Designing a nanobody against thioredoxin

A tryptophan sits just ahead of the catalytic cysteine pair of thioredoxin, offering a binder a broad aromatic surface. Here a nanobody (VHH) of 115 residues is edited against that region of a eukaryotic thioredoxin. All structures and outcomes are computed, and no experiment backs the predicted quality of any interface.

Target sequence: MVVKELTSKTDFDHAIQADKLVVIDFYATWCGPCRMISPYLEELSSDATLNEKGVLFYKVDVDKLADVAQEVGITAMPTFICYRKGKKVEELVGASKDRLKHMIEKNA

Starting nanobody: QVQLQESGGGLVQAGGSLRLSCAVSGIIFSVYGFYWYRQAPGKQRELVAIITTSGLKFYADSAKGRFTISRDNTKNTVYLQMDNLKPEDTAVYYCNAQSPEHEYWGQGTQVTVSS

In silico complex, binder last:
Amino acid sequence: MVVKELTSKTDFDHAIQADKLVVIDFYATWCGPCRMISPYLEELSSDATLNEKGVLFYKVDVDKLADVAQEVGITAMPTFICYRKGKKVEELVGASKDRLKHMIEKNA
Amino acid sequence: QVQLQESGGGLVQAGGSLRLSCAVSGIIFSVYGFYWYRQAPGKQRELVAIITTSGLKFYADSAKGRFTISRDNTKNTVYLQMDNLKPEDTAVYYCNAQSPEHEYWGQGTQVTVSS
């Protein structure tokens, strides 16, 4: 229903272990493209088909969780990473709505 | 009046080093994230490095291990240290400042790496 903020490394490590697709938005509050695509990710988080498949949506502020952002290897913002059972499934760098939707639907 | 003024470019031999500076005025420096971009002739502008408001650093694959972005909040200046330069690094380098509501670009500084 909503994109949930992860506020600790412990919460991040726990969230990515789910046996369902986990989508994480790595963003910064000062990042223009991040702000422009954020409403679309919220829209996807409310999609009935994705919710029925159990897709979980989270976001990480790279300035607040710098250790997580560095460990994951972010090169730019926004970066969207799909996880399942603690493993990276796919990654999208940049603010493309079409590519974001495709990545999530393909892996859900 | 917001100004981003790049300097430190020039001609350098392959394997050499340059340090670019971006002197910033007219904004509250500490609340902006900063980027270095570059654009070679006939190519699209590409991201090189990012430094966040908290000082966290990110690099494009082409820059990792060779380039270092930094910021000095007391001098309102952003730097790009470029080591082990290659001819492929030849481009105009641009400083960019972002906040949620504003984006500013510098005029660019030319870096030319000869073989």

Numbering is sequential along each chain and follows no antibody scheme. In the starting model, the target's tryptophan, Trp30, meets the binder's Tyr35 (CDR1), Thr52 and Thr53 (CDR2) and Pro100 (CDR3). CDR2 also hydrogen-bonds to the target's Asp63 and covers a largely nonpolar patch that includes Val62 and the loop from Ile74 to Met77. CDR3 reaches the target's helix at Gly32 and Arg35. Each trial is made on, and compared with, the best design so far, called the parent sequence.

Trial 1. Thr53Met and Phe58Met are made together in CDR2. Thr53 lies against the target's Trp30 and hydrogen-bonds to Asp63, while Phe58 covers Val62, Ala69, Ile74, Thr75 and Met77. Predicted binding is stronger, and the double variant becomes the parent sequence. Met53 rests on both Trp30 and Asp63, bonding to the latter through a backbone hydrogen bond, and Met58 keeps the phenylalanine's partners except Ala69. Backbone hydrogen bonds from the binder's Lys57 to Gln70 and Pro100 to Arg35 disappear. Flexible, nonpolar methionines may fit these surfaces better, but neither edit can be credited separately.

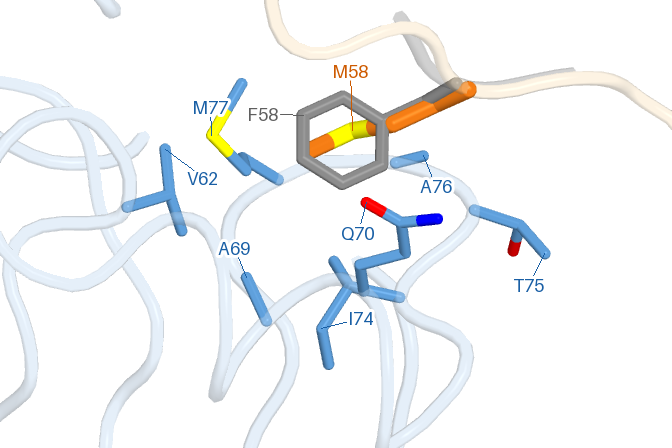
Phe58Met beside the target's Val62, Ala69, Gln70 and Ile74 to Met77, with the old side chain gray, the new one orange and target residues blue. These views use one predicted model apiece and draw its polar contacts as dashes; only those that persist from model to model count as bonds in the text.

Trial 2. Met53Asn puts a short amide in place of the methionine that contacts the target's Trp30 and Asp63. The variant scores below the parent sequence and is set aside. Asn53 still reaches Trp30 but loses both the packing and the backbone hydrogen bond with Asp63, and the binder's Leu56 comes away from Gln70. A nonpolar side chain probably seats this part of CDR2 better beside the indole.

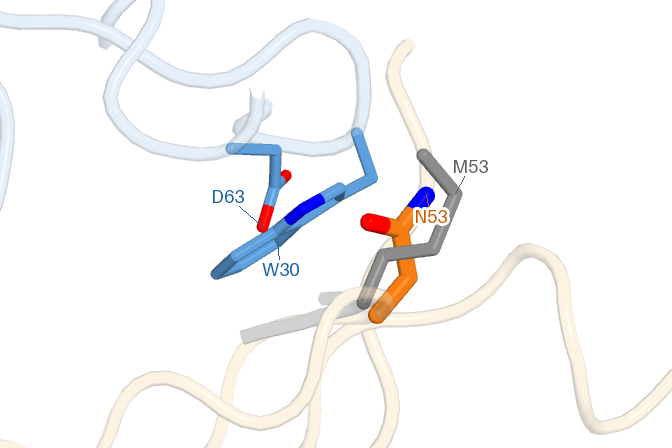
Met53Asn with the target's Trp30 and Asp63.

Trial 3. Met53His is paired with Ser99Met in CDR3. Met53 bridges the target's Trp30 and Asp63, whereas Ser99 only grazes Trp30. Predicted affinity falls sharply, and both edits are dropped. The binder cannot be placed reliably, so there are no new contacts to read. A polar ring at 53 would fit the pattern seen with asparagine, but the added bulk at 99 could equally be responsible.

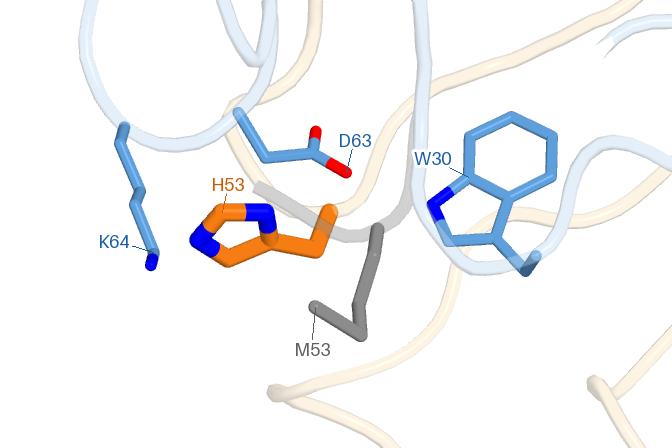
Met53His with the target's Trp30, Asp63 and Lys64.

Trial 4. Val31Ile lengthens a CDR1 side chain that has only glancing contact with the target's Trp30. The variant scores about level with the parent sequence, which is retained. Ile31 is just as peripheral as the valine, so the extra carbon apparently finds nothing useful to cover.

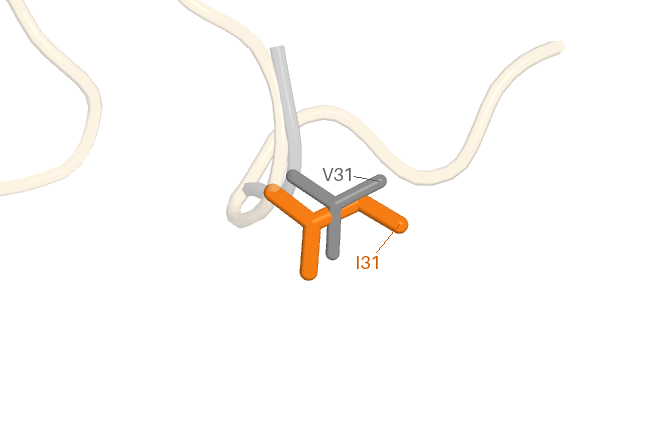
Val31Ile, with no target residue near enough to be drawn.

Trial 5. Ser54Gly removes a CDR2 side chain that rests against the target's Asp63, at a position that hydrogen-bonds to it through both side chain and backbone. This design is predicted to bind more weakly and is not kept. Gly54 preserves only the backbone bond. The binder's Ile50 gains contact with Trp30 and Pro100 regains its backbone bond to Arg35, without making up the difference. A hydroxyl is a good partner for a carboxylate, and its removal is the likely cost, perhaps along with a looser loop.

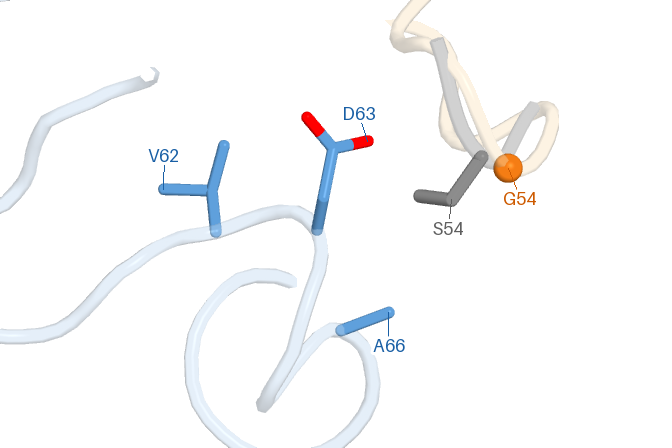
Ser54Gly with the target's Val62, Asp63 and Ala66.

Trial 6. Tyr35Arg exchanges the CDR1 aromatic ring that lies against the target's Trp30 for a long, positively charged side chain. The variant badly underperforms in silico, yields no dependable model of the complex and is discarded. Arginine can stack on tryptophan in other settings, but here the tyrosine probably supplies a shaped, neutral wall that a flexible cation cannot reproduce.

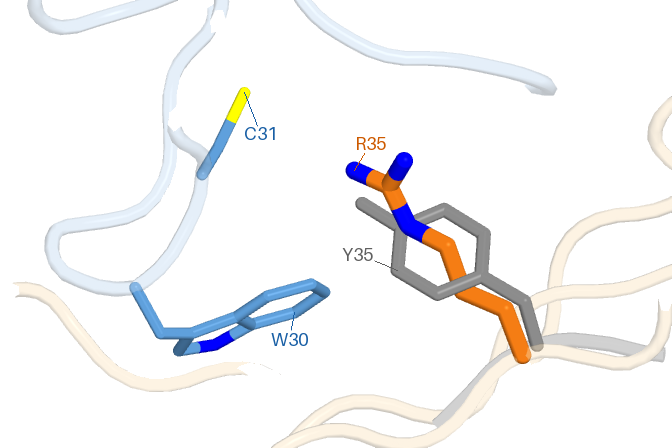
Tyr35Arg with the target's Trp30 and Cys31.

Trial 7. Tyr59Trp enlarges a CDR2 aromatic residue that just brushes the target's Thr75. Predicted binding is weaker, so the tyrosine stays. Trp59 is no more engaged with Thr75, and the only other difference is a new contact between the binder's Ile50 and Trp30. These contacts do not account for the decline.

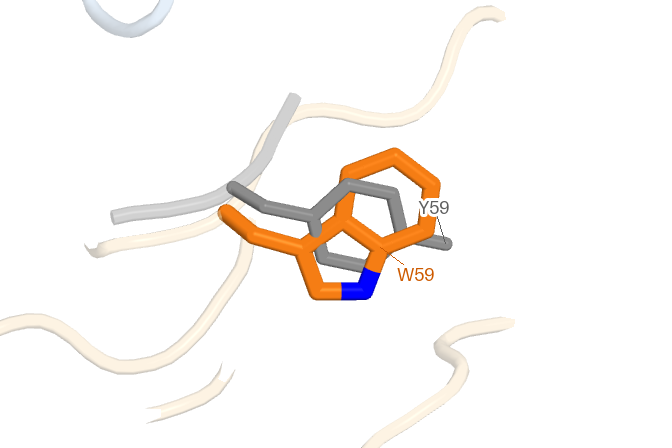
Tyr59Trp, where no target residue lies close enough to appear.

Trial 8. Pro100Asp introduces an acid into CDR3, where the proline leans on the target's Arg35. Predicted affinity is essentially unchanged, and the parent sequence stands. Asp100 trades that packing for a backbone hydrogen bond to Arg35. Elsewhere the binder's Met58 picks up Ala76, while Met53 stops packing against Asp63. Gains and losses seem to cancel, and the model shows no salt bridge despite the neighboring opposite charges.

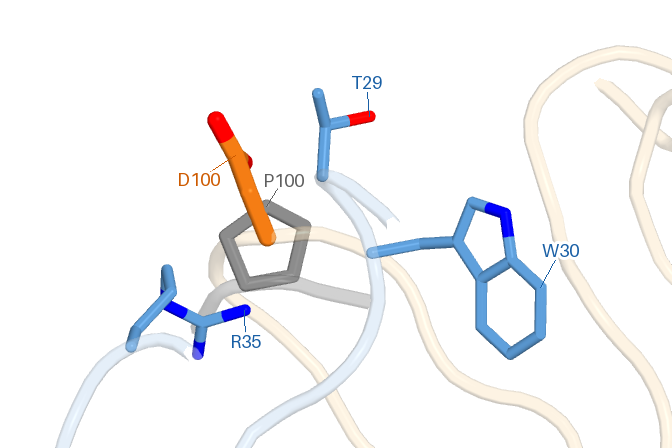
Pro100Asp with the target's Thr29, Trp30 and Arg35.

Trial 9. Leu56Ser substitutes a small polar residue for the CDR2 leucine that sits against Gln70 on a target helix. The result scores far below the parent sequence and is rejected. With no trustworthy placement of the binder, the reason has to be inferred from the leucine, which also touches Val62 and Ala66 in the starting model. Serine is probably too short and too polar to cover that surface.

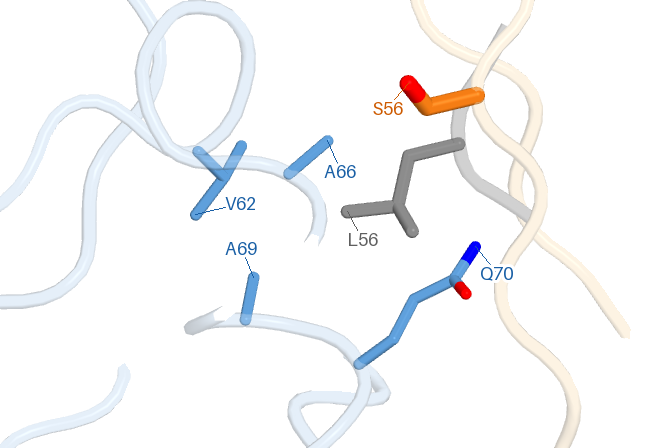
Leu56Ser with the target's Val62, Ala66, Ala69 and Gln70.

Trial 10. Pro100Glu returns to the CDR3 proline resting on the target's Arg35, this time with a longer acid. The variant outperforms the parent sequence in silico and takes its place. Like aspartate, Glu100 makes a backbone hydrogen bond to Arg35, while Met58 gains Ala76 and Met53 loses its packing against Asp63. What differs is that the binder's Gln98 now settles against Trp30. Charge alone cannot explain the gain, since aspartate gives none; the longer side chain may let CDR3 sit more favorably.

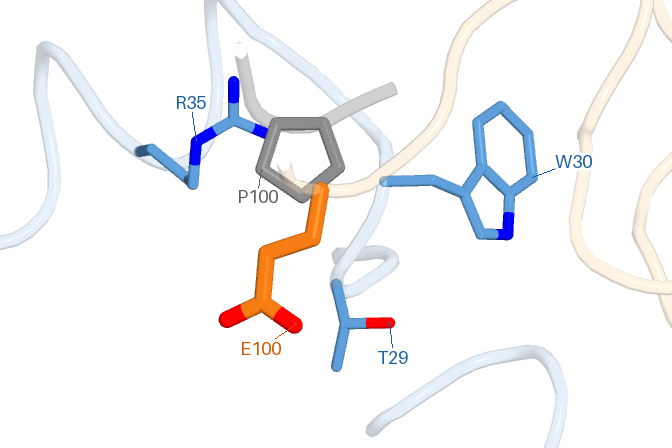
Pro100Glu with the target's Thr29, Trp30 and Arg35.

Trial 11. Gly33Ala in CDR1 is combined with Met53Ile. Gly33 lies at the very edge of contact with the target's Trp30, and Met53 rests on that ring with a backbone hydrogen bond to Asp63. Predicted binding is much weaker, and the pair is not carried forward. Ile53 keeps the methionine's contacts, and Ala33 now presses on Trp30. However, the binder's Gln98 loses both Trp30 and its hydrogen bond to the Gly32 backbone, and Ile50 leaves Ala76. The new methyl may push the partners out of register, though this trial cannot separate the edits.

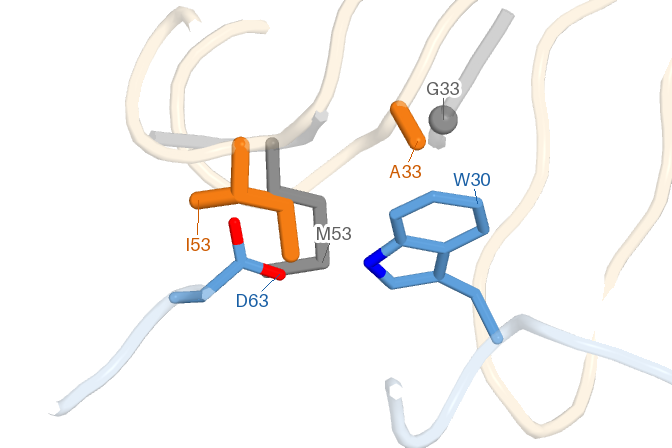
Met53Ile and Gly33Ala with the target's Trp30 and Asp63.

Trial 12. Gly33Glu places an acidic side chain on the CDR1 glycine that skirts the target's Trp30. Predicted affinity drops steeply, and the edit is abandoned. No reliable bound arrangement emerges. If the glycine leaves room for the indole, glutamate would both crowd that space and bring a charge into it.

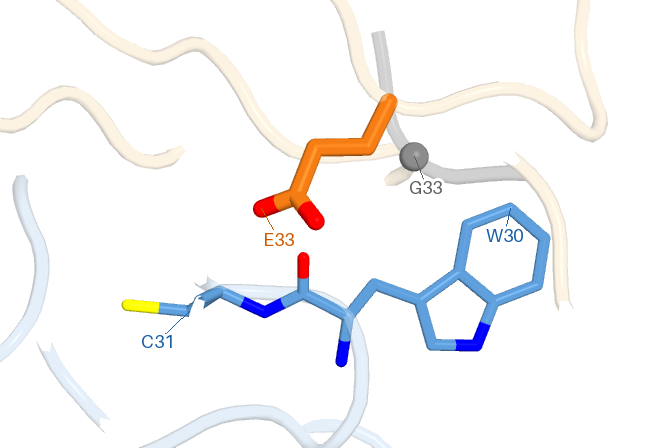
Gly33Glu with the target's Trp30 and Cys31.

Trial 13. Gly33Phe tries an aromatic ring at the same position, where the glycine makes only slight contact with the target's Trp30. The variant is predicted to bind far more weakly, so the glycine remains. Again the complex cannot be modelled with confidence. Because a neutral ring fares as poorly as an acid, lack of room is a likelier common cause than charge.

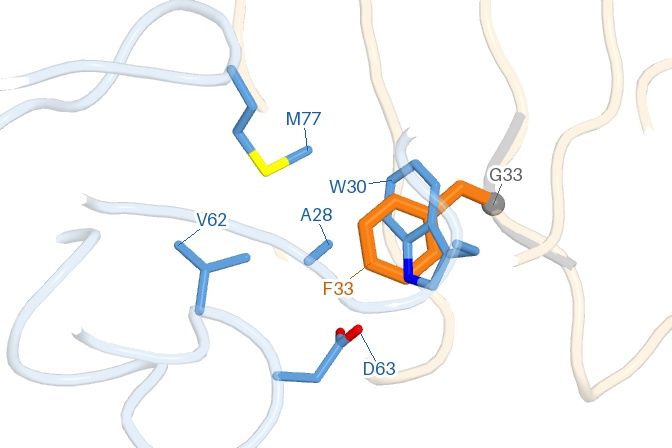
Gly33Phe laid onto the earlier design's pose, with the target's Ala28, Trp30, Val62, Asp63 and Met77.

Trial 14. Thr52Ser and Met53Ile alter neighboring CDR2 residues. Both originals touch the target's Trp30 and hydrogen-bond to Asp63, Met53 by a backbone bond. In silico the pair performs about as well as the parent sequence, which is kept. Ser52 and Ile53 preserve these interactions, and the binder's Glu100 gains a hydrogen bond to Thr29. Serine retains the hydroxyl that suits Asp63, but the level result could reflect either two neutral edits or opposing effects.

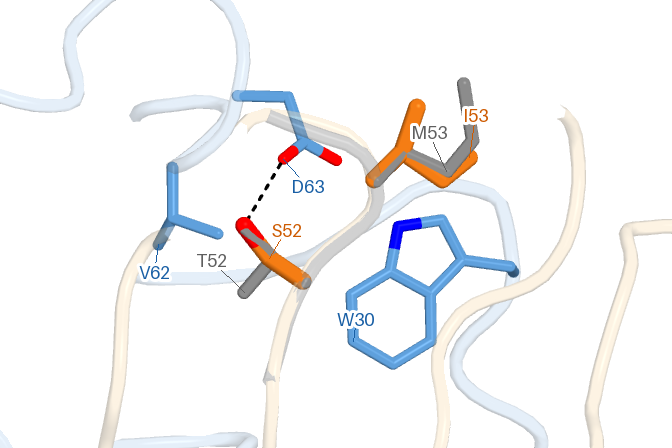
Thr52Ser and Met53Ile with the target's Trp30, Val62 and Asp63.

Trial 15. Ser54Ala accompanies Met58Phe, a return to the starting residue. Ser54 is hydrogen-bonded to the target's Asp63, and Met58 spreads across Val62, Ile74, Thr75, Ala76 and Met77. The combination scores well below the parent sequence and is dropped. Ala54 keeps the packing and backbone bond with Asp63 but lacks the hydroxyl's bond. Phe58 misses Val62 and Ala76, while Met53 regains packing against Asp63. The missing hydroxyl echoes trial 5, and the rigid ring may follow the patch less closely, but their shares of the loss are unknown.

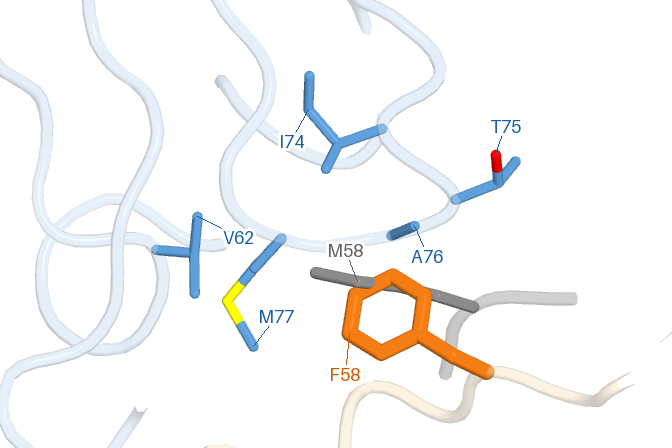
Met58Phe with the target's Val62 and Ile74 to Met77.

Trial 16. Gly33Ala is now made alone, adding just a methyl where the binder's glycine grazes the target's Trp30. Predicted affinity falls a long way, and the edit is discarded. Ala33 contacts Trp30 and Met53 gains packing against Asp63, but the binder's Ile50 loses Ala76, Met58 loses Ile74 and Gln98 loses Trp30. This edit is therefore enough to explain trial 11. Even the smallest added side chain seems to wedge the interface out of position, although glycine's backbone freedom may also matter.

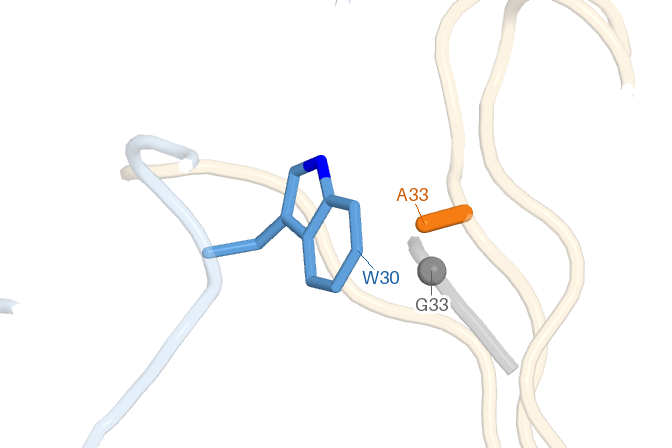
Gly33Ala with the target's Trp30.

Trial 17. Glu100Trp puts a large aromatic residue in place of the CDR3 glutamate, which has a backbone hydrogen bond to the target's Arg35. The variant underperforms by a wide margin in silico and is not adopted. Trp100 keeps that bond and adds packing against Arg35, so the contacts leave the result unexplained. Bulk or the loss of negative charge near the arginine could contribute.

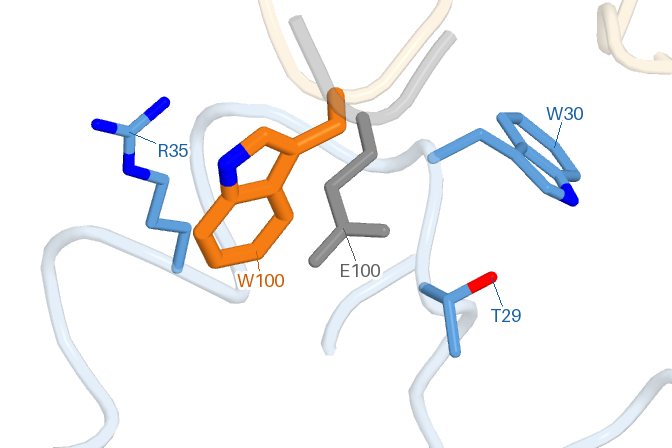
Glu100Trp with the target's Thr29, Trp30 and Arg35.

Trial 18. Met53Ile is made by itself, replacing the methionine that lies on the target's Trp30 and has a backbone hydrogen bond to Asp63. This design is predicted to bind more tightly and becomes the parent sequence. Ile53 keeps both interactions, and the binder's Glu100 gains a hydrogen bond to Thr29. A branched, less flexible nonpolar side chain may hold CDR2 more steadily against the indole. Since the same edit gives no gain in trial 14, Thr52Ser probably offsets it there.

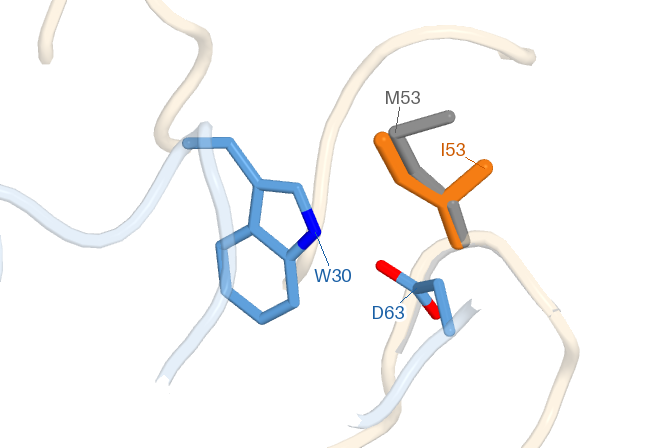
Met53Ile with the target's Trp30 and Asp63.

The best design overall comes from trial 18 and differs from the start by Thr53Ile, Phe58Met and Pro100Glu. It scores far above the starting nanobody, and its predicted interface is confident.

Final nanobody: QVQLQESGGGLVQAGGSLRLSCAVSGIIFSVYGFYWYRQAPGKQRELVAIITISGLKMYADSAKGRFTISRDNTKNTVYLQMDNLKPEDTAVYYCNAQSEEHEYWGQGTQVTVSS

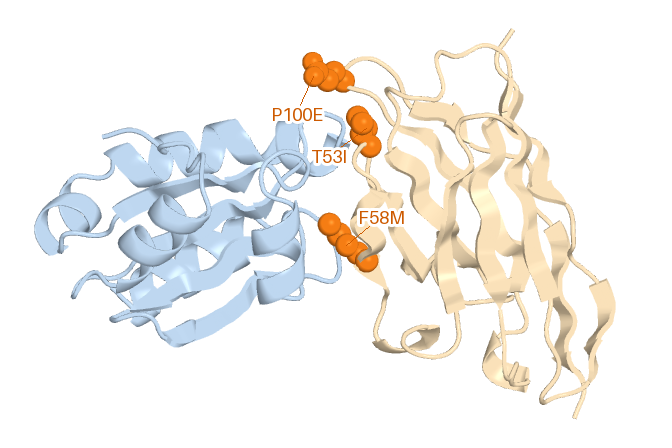
The final complex, with the target pale blue, the binder pale orange and the side chains that differ from the start as orange spheres.

The predictions favor a binder that encloses the target's Trp30 while leaving it room. In the final model the binder's Tyr35, Thr52, Ile53 and Gln98 surround the ring. Position 35 prefers its aromatic residue to arginine, and 53 does best with a branched nonpolar side chain. Position 33 should stay glycine, since alanine, glutamate and phenylalanine all weaken predicted binding severely.

The target's Asp63 is best served by small hydroxyl residues, Thr52 and Ser54, supported by backbone hydrogen bonds at 53 and 54. The adjacent patch favors aliphatic or flexible nonpolar cover: the binder's Leu56 on Val62 and Gln70, Met58 across Val62 and Ile74 to Met77, and Ile50 with the framework's Leu47 on Ala76. In CDR3, Gln98 bonds to the backbone of the target's Gly32, Ser99 makes a backbone bond to Arg35, and glutamate is the preferred residue at 100, where it reaches Thr29.

The models argue against asparagine at binder position 53, removing the side chain at 54, shrinking 56 to serine, and tryptophan at 59 or 100. An added contact is no guarantee of improvement, because Ala33 and Trp100 each touch the target more than the residue they replace and both are predicted to bind much more weakly.